Substitutions in a minibinder against PhoB

The target is the phosphate regulon transcriptional regulatory protein PhoB from Nitrospira sp.

Target sequence: MDLTCHEVLVNGHAVDLTPREFQILKQFLESPRRVFSRQEMFNRVWGEGYALEEHALDVHIHSLRQKIEQNPASPTCLLTVRGVGYKLRG

Starting binder sequence: PPPRRRRRYRRIRIPRGSRIIRISRRGYVIIIDPRGNYYIIINRRGIREIRRVRIGNNEYIYLRVRQ

Predicted structure:
């Protein structure tokens, strides 16, 4: 399955995202500075007809950080807002 | 016209007919081409200047980043 129709450059370097990672990043970029709850982001990307597995988002956020952060253990772009969810520092 | 060469710019070729959907000084640029493909640029330190330039049959985005 060819899923490379989109391109992402981070600090001038191409980065390959899975379709789910791309959709998550797209949501953040289209609503800059917005804090998304885990349930809200999951609903937007997976759809409301899917069984909600909130921790599935955490796995994808972790994978995204590996690809876009300079130091994934200390993120500066894709931030956790404790008790609320995630946001892209915009 | 192309930016001055003395300033350090990154040049990114984009498909002709692309649209810039969003530019953020925090370093995010979203571009969509006529086929619906996205070109997402993230520059973690931010963007000081961005210009779109057509040279011949090609289009380019010139970025000067925050240091």
């Amino acid at each position: 399955m060819d899923l490379t129709c989109h391109e992402v450059l981070v600090n001038g370097h191409a980065v390959d995202l899975t379709p789910r990672e791309f959709q998550i990043l797209k949501q953040f970029l289209e609503s800059p500075r917005r804090v998304f709850s885990r349930q809200e982001m999951f609903n937007r990307v997976w759809g409301e007809g899917y069984a909600l597995e909130e921790h599935a988002l955490d796995v994808h956020i972790h994978s995204l950080r590996q690809k876009i952060e300079q130091n994934p253990a200390s993120p500066t772009c894709l931030l956790t807002v404790r008790g609320v969810g995630y946001k892209l520092r915009g | 016209p192309p930016p001055r060469r003395r300033r350090r710019y990154r040049r990114i070729r984009i498909p002709r007919g692309s649209r810039i959907i969003r530019i953020s000084r925090r370093g995010y640029v979203i571009i969509i081409d006529p086929r619906g493909n996205y070109y997402i640029i993230i520059n973690r330190r931010g963007i000081r200047e961005i210009r779109r330039v057509r040279i011949g049959n090609n289009e380019y985005i010139y970025l000067r980043v925050r240091q």

All structures and binding outcomes here are computed predictions, not laboratory measurements.

Step 1. Is it true that the binder substitutions I12V, S24I, Y39F and I42D would leave binding unaffected?

Result: No, predicted binding drops sharply, and the variant has no reliable placement. In the starting binder, I42 pairs its backbone with target L9 and N11 and rests against V10 and L25. A charge beside those hydrophobic residues is probably costly, though the other substitutions may contribute.

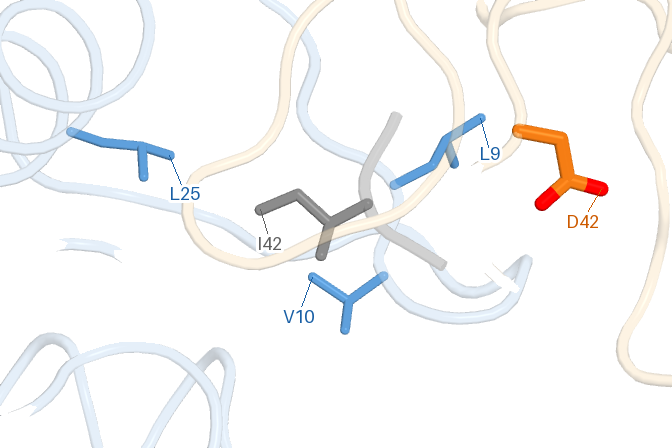
I42D overlaid on the earlier pose, with the old side chain gray, the new one orange and target L9, V10 and L25 blue. These views use one predicted model apiece and draw its polar contacts as dashes; some don't hold up in repeat predictions, and the text doesn't count them.

Step 2. What is the verdict on I40T with R44Y: tighter, looser or the same binding?

Result: Far looser, by prediction, with no dependable complex. Binder I40 lies against target V8, F22, L25 and L29, a hydrophobic patch that may suit the smaller, polar threonine poorly. Binder R44, in a loop, touches target Q70 and C77, so either substitution could be responsible.

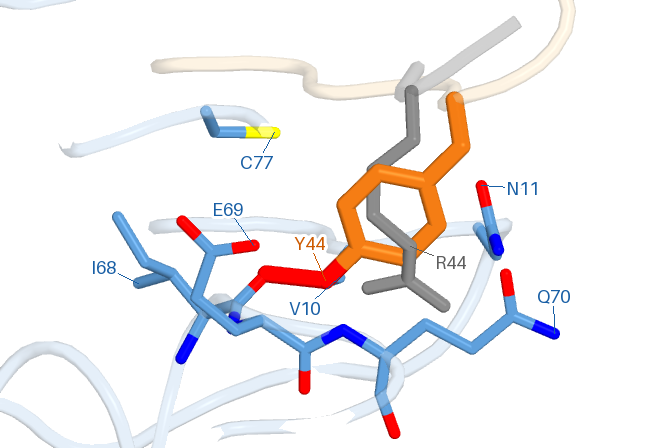
R44Y with target V10, N11, I68, E69, Q70 and C77.

Step 3. Do R7E and R26S leave the target bound more firmly than the running best does?

Result: Yes, more firmly in the prediction, and both carry forward. Binder loop residue R26 holds a positive charge near target R89. Serine removes that charge, keeps the contacts with target G90 and adds a backbone hydrogen bond to R89. Relief of repulsion is a plausible cause, although R7E, which makes no lasting contact, is not tested separately.

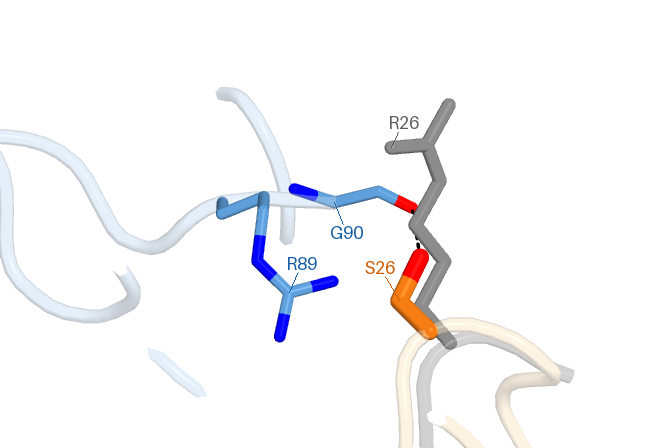
R26S with target R89 and G90.

Step 4. How does the Y38T variant fare against the target compared with the running best?

Result: It is predicted to fare better and becomes the running best. On the binder's fourth strand, Y38 touches target H6, F22 and K26, while threonine keeps only F22. Elsewhere, binder I12 and R13 gain contacts with target M1, D2 and L3, and binder N37 loses target C5. The smaller side chain, well suited to strands, may let the binder settle more favorably.

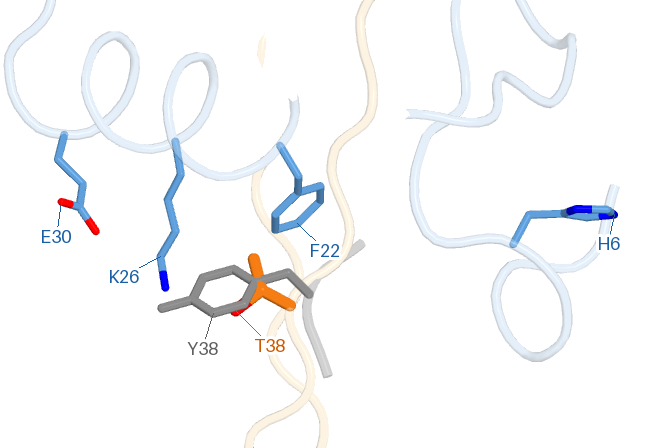
Y38T with target H6, F22, K26 and E30.

Step 5. Are R13V, I14E, Y28Q and T38Y together predicted to strengthen or weaken binding?

Result: They are predicted to weaken it greatly, leaving no trustworthy placement. The variant removes the binder R13 charge that pairs with target D2 and the binder Y28 ring that meets target L29 and L88. It also reverses the helpful Y38T. Binder I14 only grazes the target. Several losses probably add up.

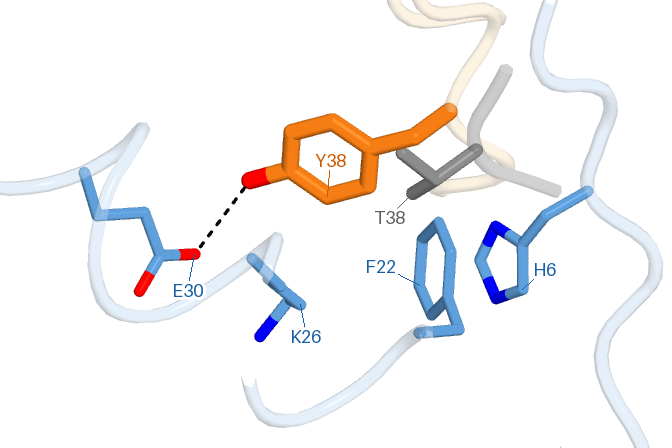
T38Y with target H6, F22, K26 and E30.

Step 6. Is it true that R10N, Y28F, I40Y and N43M would leave binding unaffected?

Result: No, predicted binding rises, and all four carry forward. Binder Y40 keeps the backbone pairing with target E7 and L9 and lies against H6, F22 and L29. Binder F28 trades a hydrogen bond to target R89 for packing against it. Binder M43 gains contacts with target N11 and R89, while binder N10 largely lets go of N11. Aromatic rings plausibly suit the surface around target L29, but the binder also shifts, so no single substitution earns the credit.

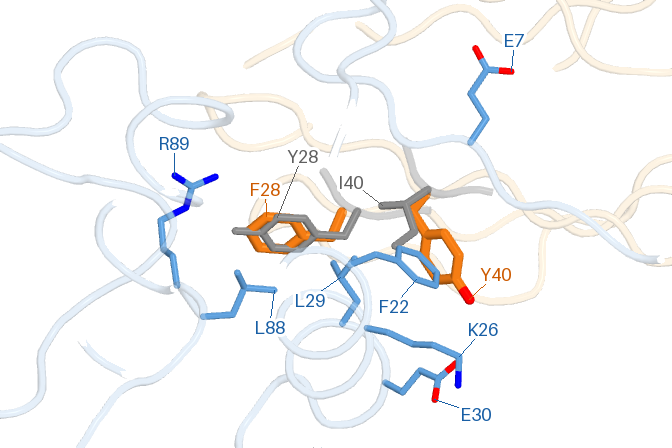
I40Y and Y28F with target E7, F22, K26, L29, E30, L88 and R89.

Step 7. What is the verdict on Y9W with R48L: tighter, looser or the same?

Result: About the same predicted binding, so the running best stays. Neither binder position, on the first and fifth strands, holds a steady contact with the target before or after.

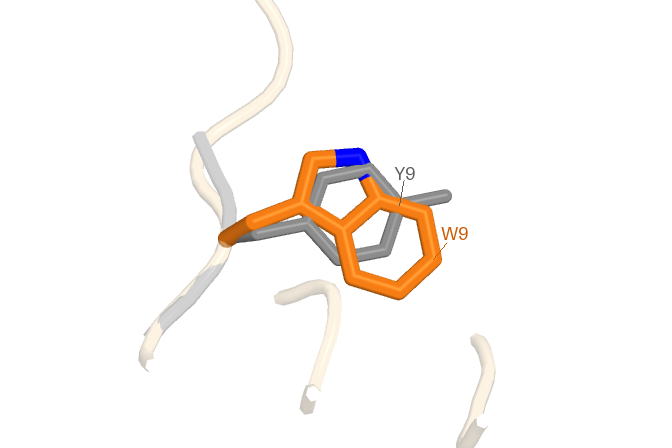
Y9W, with no target residue close enough to draw.

Step 8. Do T38R and R44Q leave the target bound more firmly than the running best does?

Result: No, less firmly, as modelled. Binder R38 gains a salt bridge with target E30 but loses the backbone pairing that T38 now makes with target C5 and E7. Binder Q44 keeps most of the arginine's contacts, losing target E69 and adding a hydrogen bond to N11. The lost pairing may outweigh the gains.

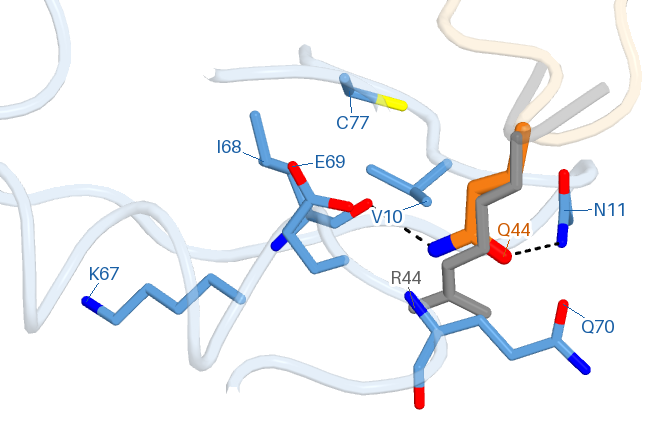
R44Q with target V10, N11, I68, E69 and Q70.

Step 9. How does the variant with T38R and R48L fare compared with the running best?

Result: It is predicted to fare worse. Binder R38 again exchanges backbone pairing for a salt bridge with target E30. Because R48L makes no steady contact and belongs to the neutral pair in step 7, T38R is the likely cause.

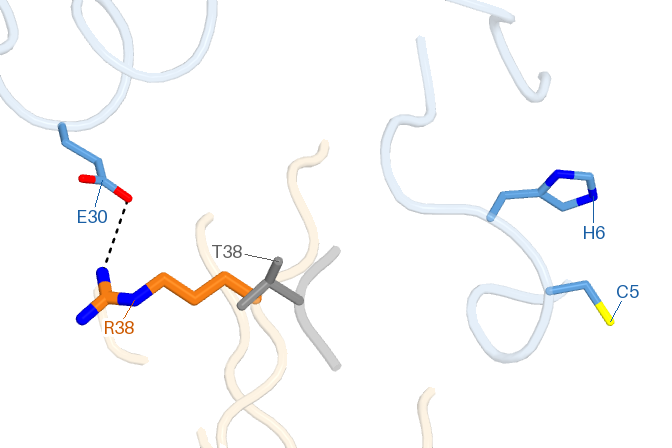
T38R with target C5, H6 and E30.

Step 10. Are F28Y, T38K, R44Q and I50V predicted to strengthen or weaken binding?

Result: They are predicted to weaken it greatly. Binder K38, like arginine, reaches target E30 and gives up the pairing with C5 and E7. Binder Y28 regains its hydrogen bond to target R89, binder Q44 loses target V10 but meets C77, and binder position 50 stays out of contact. Lost pairing probably contributes, but the contacts do not explain the size of the drop.

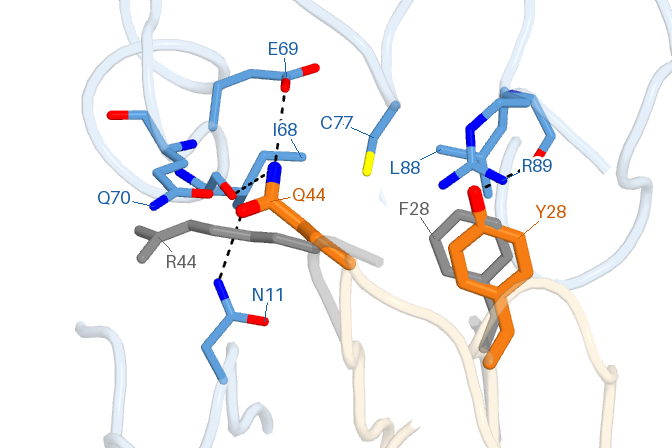
R44Q and F28Y with target N11, E69, Q70, C77, L88 and R89.

Step 11. Is it true that Y40M and I42F would leave binding unaffected?

Result: No, computed binding falls steeply, although both positions keep their backbone pairing. Binder F42 leaves target V10 and L25 for C77, and binder M40 exchanges target H6 for K26. Phenylalanine may be too bulky for the isoleucine's site, and losing the ring at position 40 may also matter.

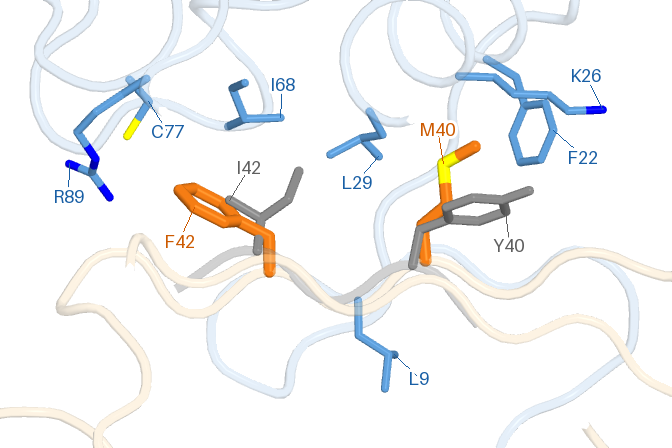
Y40M and I42F with target L9, F22, K26, L29, I68 and C77.

Step 12. What is the verdict on F28L with Y40D: tighter, looser or the same?

Result: Far looser in the prediction, with no reliable bound arrangement. Both binder rings that touch target L29 are gone. Aspartate beside target F22 and L29 is the stronger suspect, since burying a charge is costly, but its effect is not isolated.

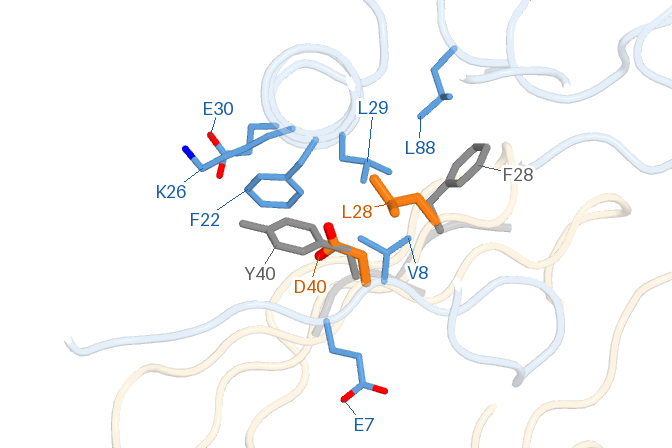
Y40D and F28L overlaid on the earlier pose, with target V8, F22, K26, L29 and L88.

Step 13. Does R4P leave the target bound more firmly than the running best does?

Result: No, about as firmly by prediction, and it is not kept. This loop position near the binder's N-terminus has no lasting target contact as either residue.

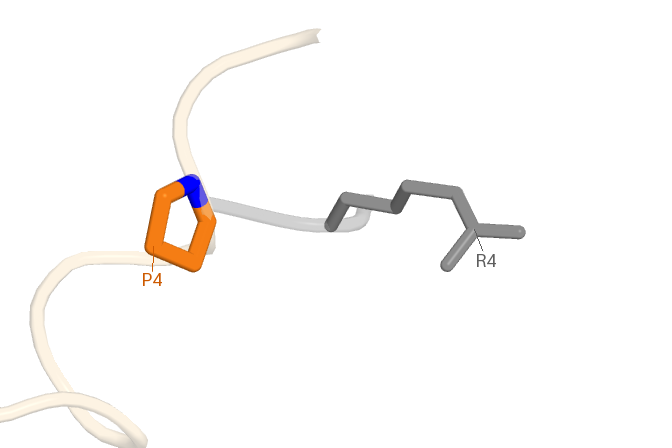
R4P with the old binder overlaid on the new pose and no target residue near enough to draw.

Step 14. How does the variant with I30V and I41V fare compared with the running best?

Result: It is predicted to fare about equally, so the running best stands. Binder V41 still meets target L9, while binder V30 only brushes target L29, where isoleucine packs. Both positions seem to tolerate a slight trim.

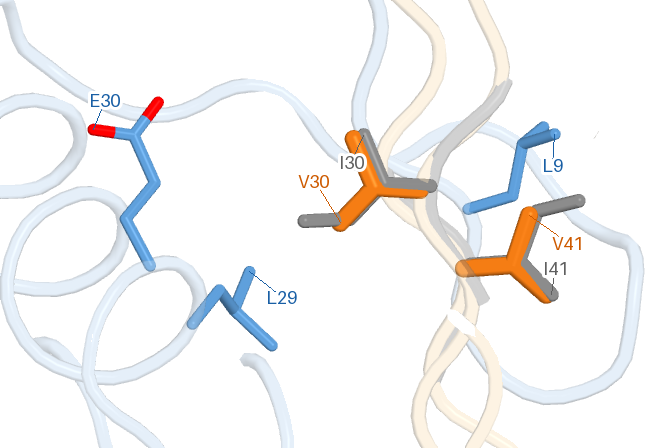
I41V and I30V with target L9, L29 and E30.

Step 15. Are F28G and N37L predicted to strengthen or weaken binding?

Result: They are predicted to weaken it greatly. Glycine on the binder's third strand gives up nearly all the ring's packing against target L29, L88 and R89, and may loosen the strand. Binder L37 touches target C5 and H6 but loses the asparagine's hydrogen bond to C5. The missing ring is probably the larger cost, though the two are not separated.

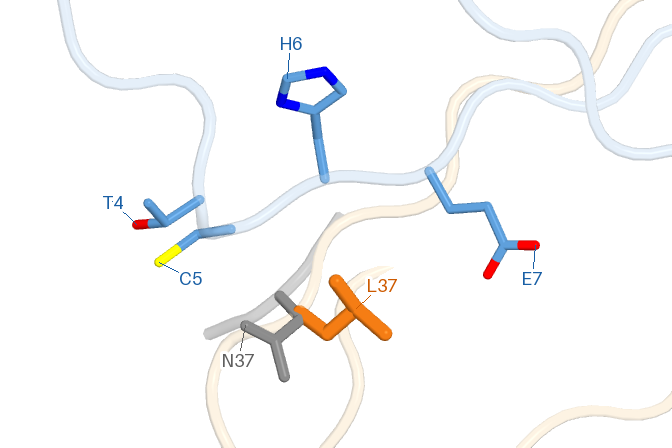
N37L with target T4, C5, H6 and E7.

Step 16. Is it true that T38R, Y40F, I42L and R44P would leave binding unaffected?

Result: No, predicted binding drops sharply, and the binder shifts. Binder R38 again loses its backbone pairing and now sits near the positive charge of target K26. Binder L42 exchanges target L25 for I68, and binder P44 loses hydrogen bonds to target N11 and I68. Binder F40 covers the hydrophobic patch broadly, but apparently cannot offset these changes.

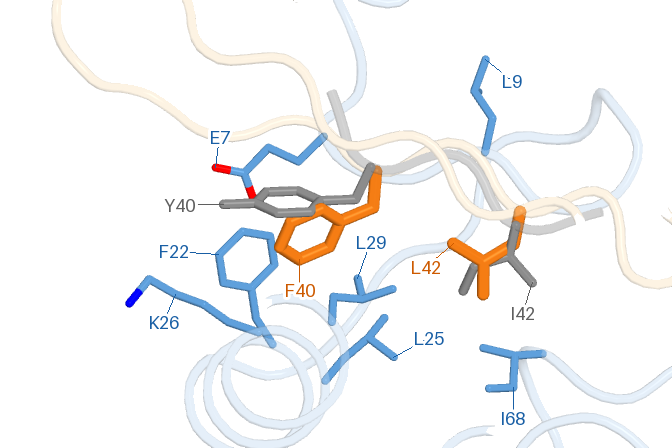
Y40F and I42L with target E7, L9, F22, L25, K26, L29 and I68.

The overall best is the step 6 design, which carries R7E, R10N, R26S, Y28F, Y38T, I40Y and N43M. It is predicted to bind far better than the start, with a confidently modelled interface.

Final binder sequence: PPPRRRERYNRIRIPRGSRIIRISRSGFVIIIDPRGNTYYIIMRRGIREIRRVRIGNNEYIYLRVRQ

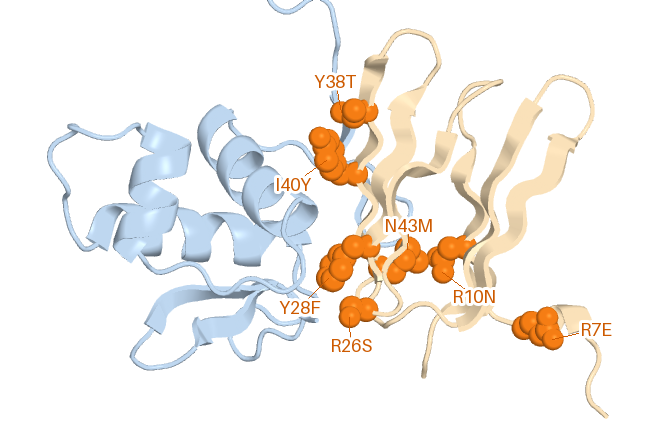
The final complex, with the target pale blue, the binder pale orange and side chains that differ from the start as orange spheres.

The predictions favor a binder strand whose positions 38, 40 and 42 pair with the backbone of target C5, E7, L9 and N11. Threonine is preferred at 38, tyrosine at 40 against target F22 and L29, and isoleucine at 42 against target V10 and L25. Around this strand, they favor an aromatic ring at binder position 28, a small neutral residue at 26 beside target R89, and arginine at 44 reaching target I68 to Q70. Of these preferences, only threonine over tyrosine at 38 is tested alone, and the rest are inferred from combined substitutions.

The predictions disfavor variants with long, positive side chains at binder position 38, even with a new salt bridge. They also disfavor those with small polar or acidic residues at 40, a charge or a different shape at 42, proline at 44, or no ring at 28.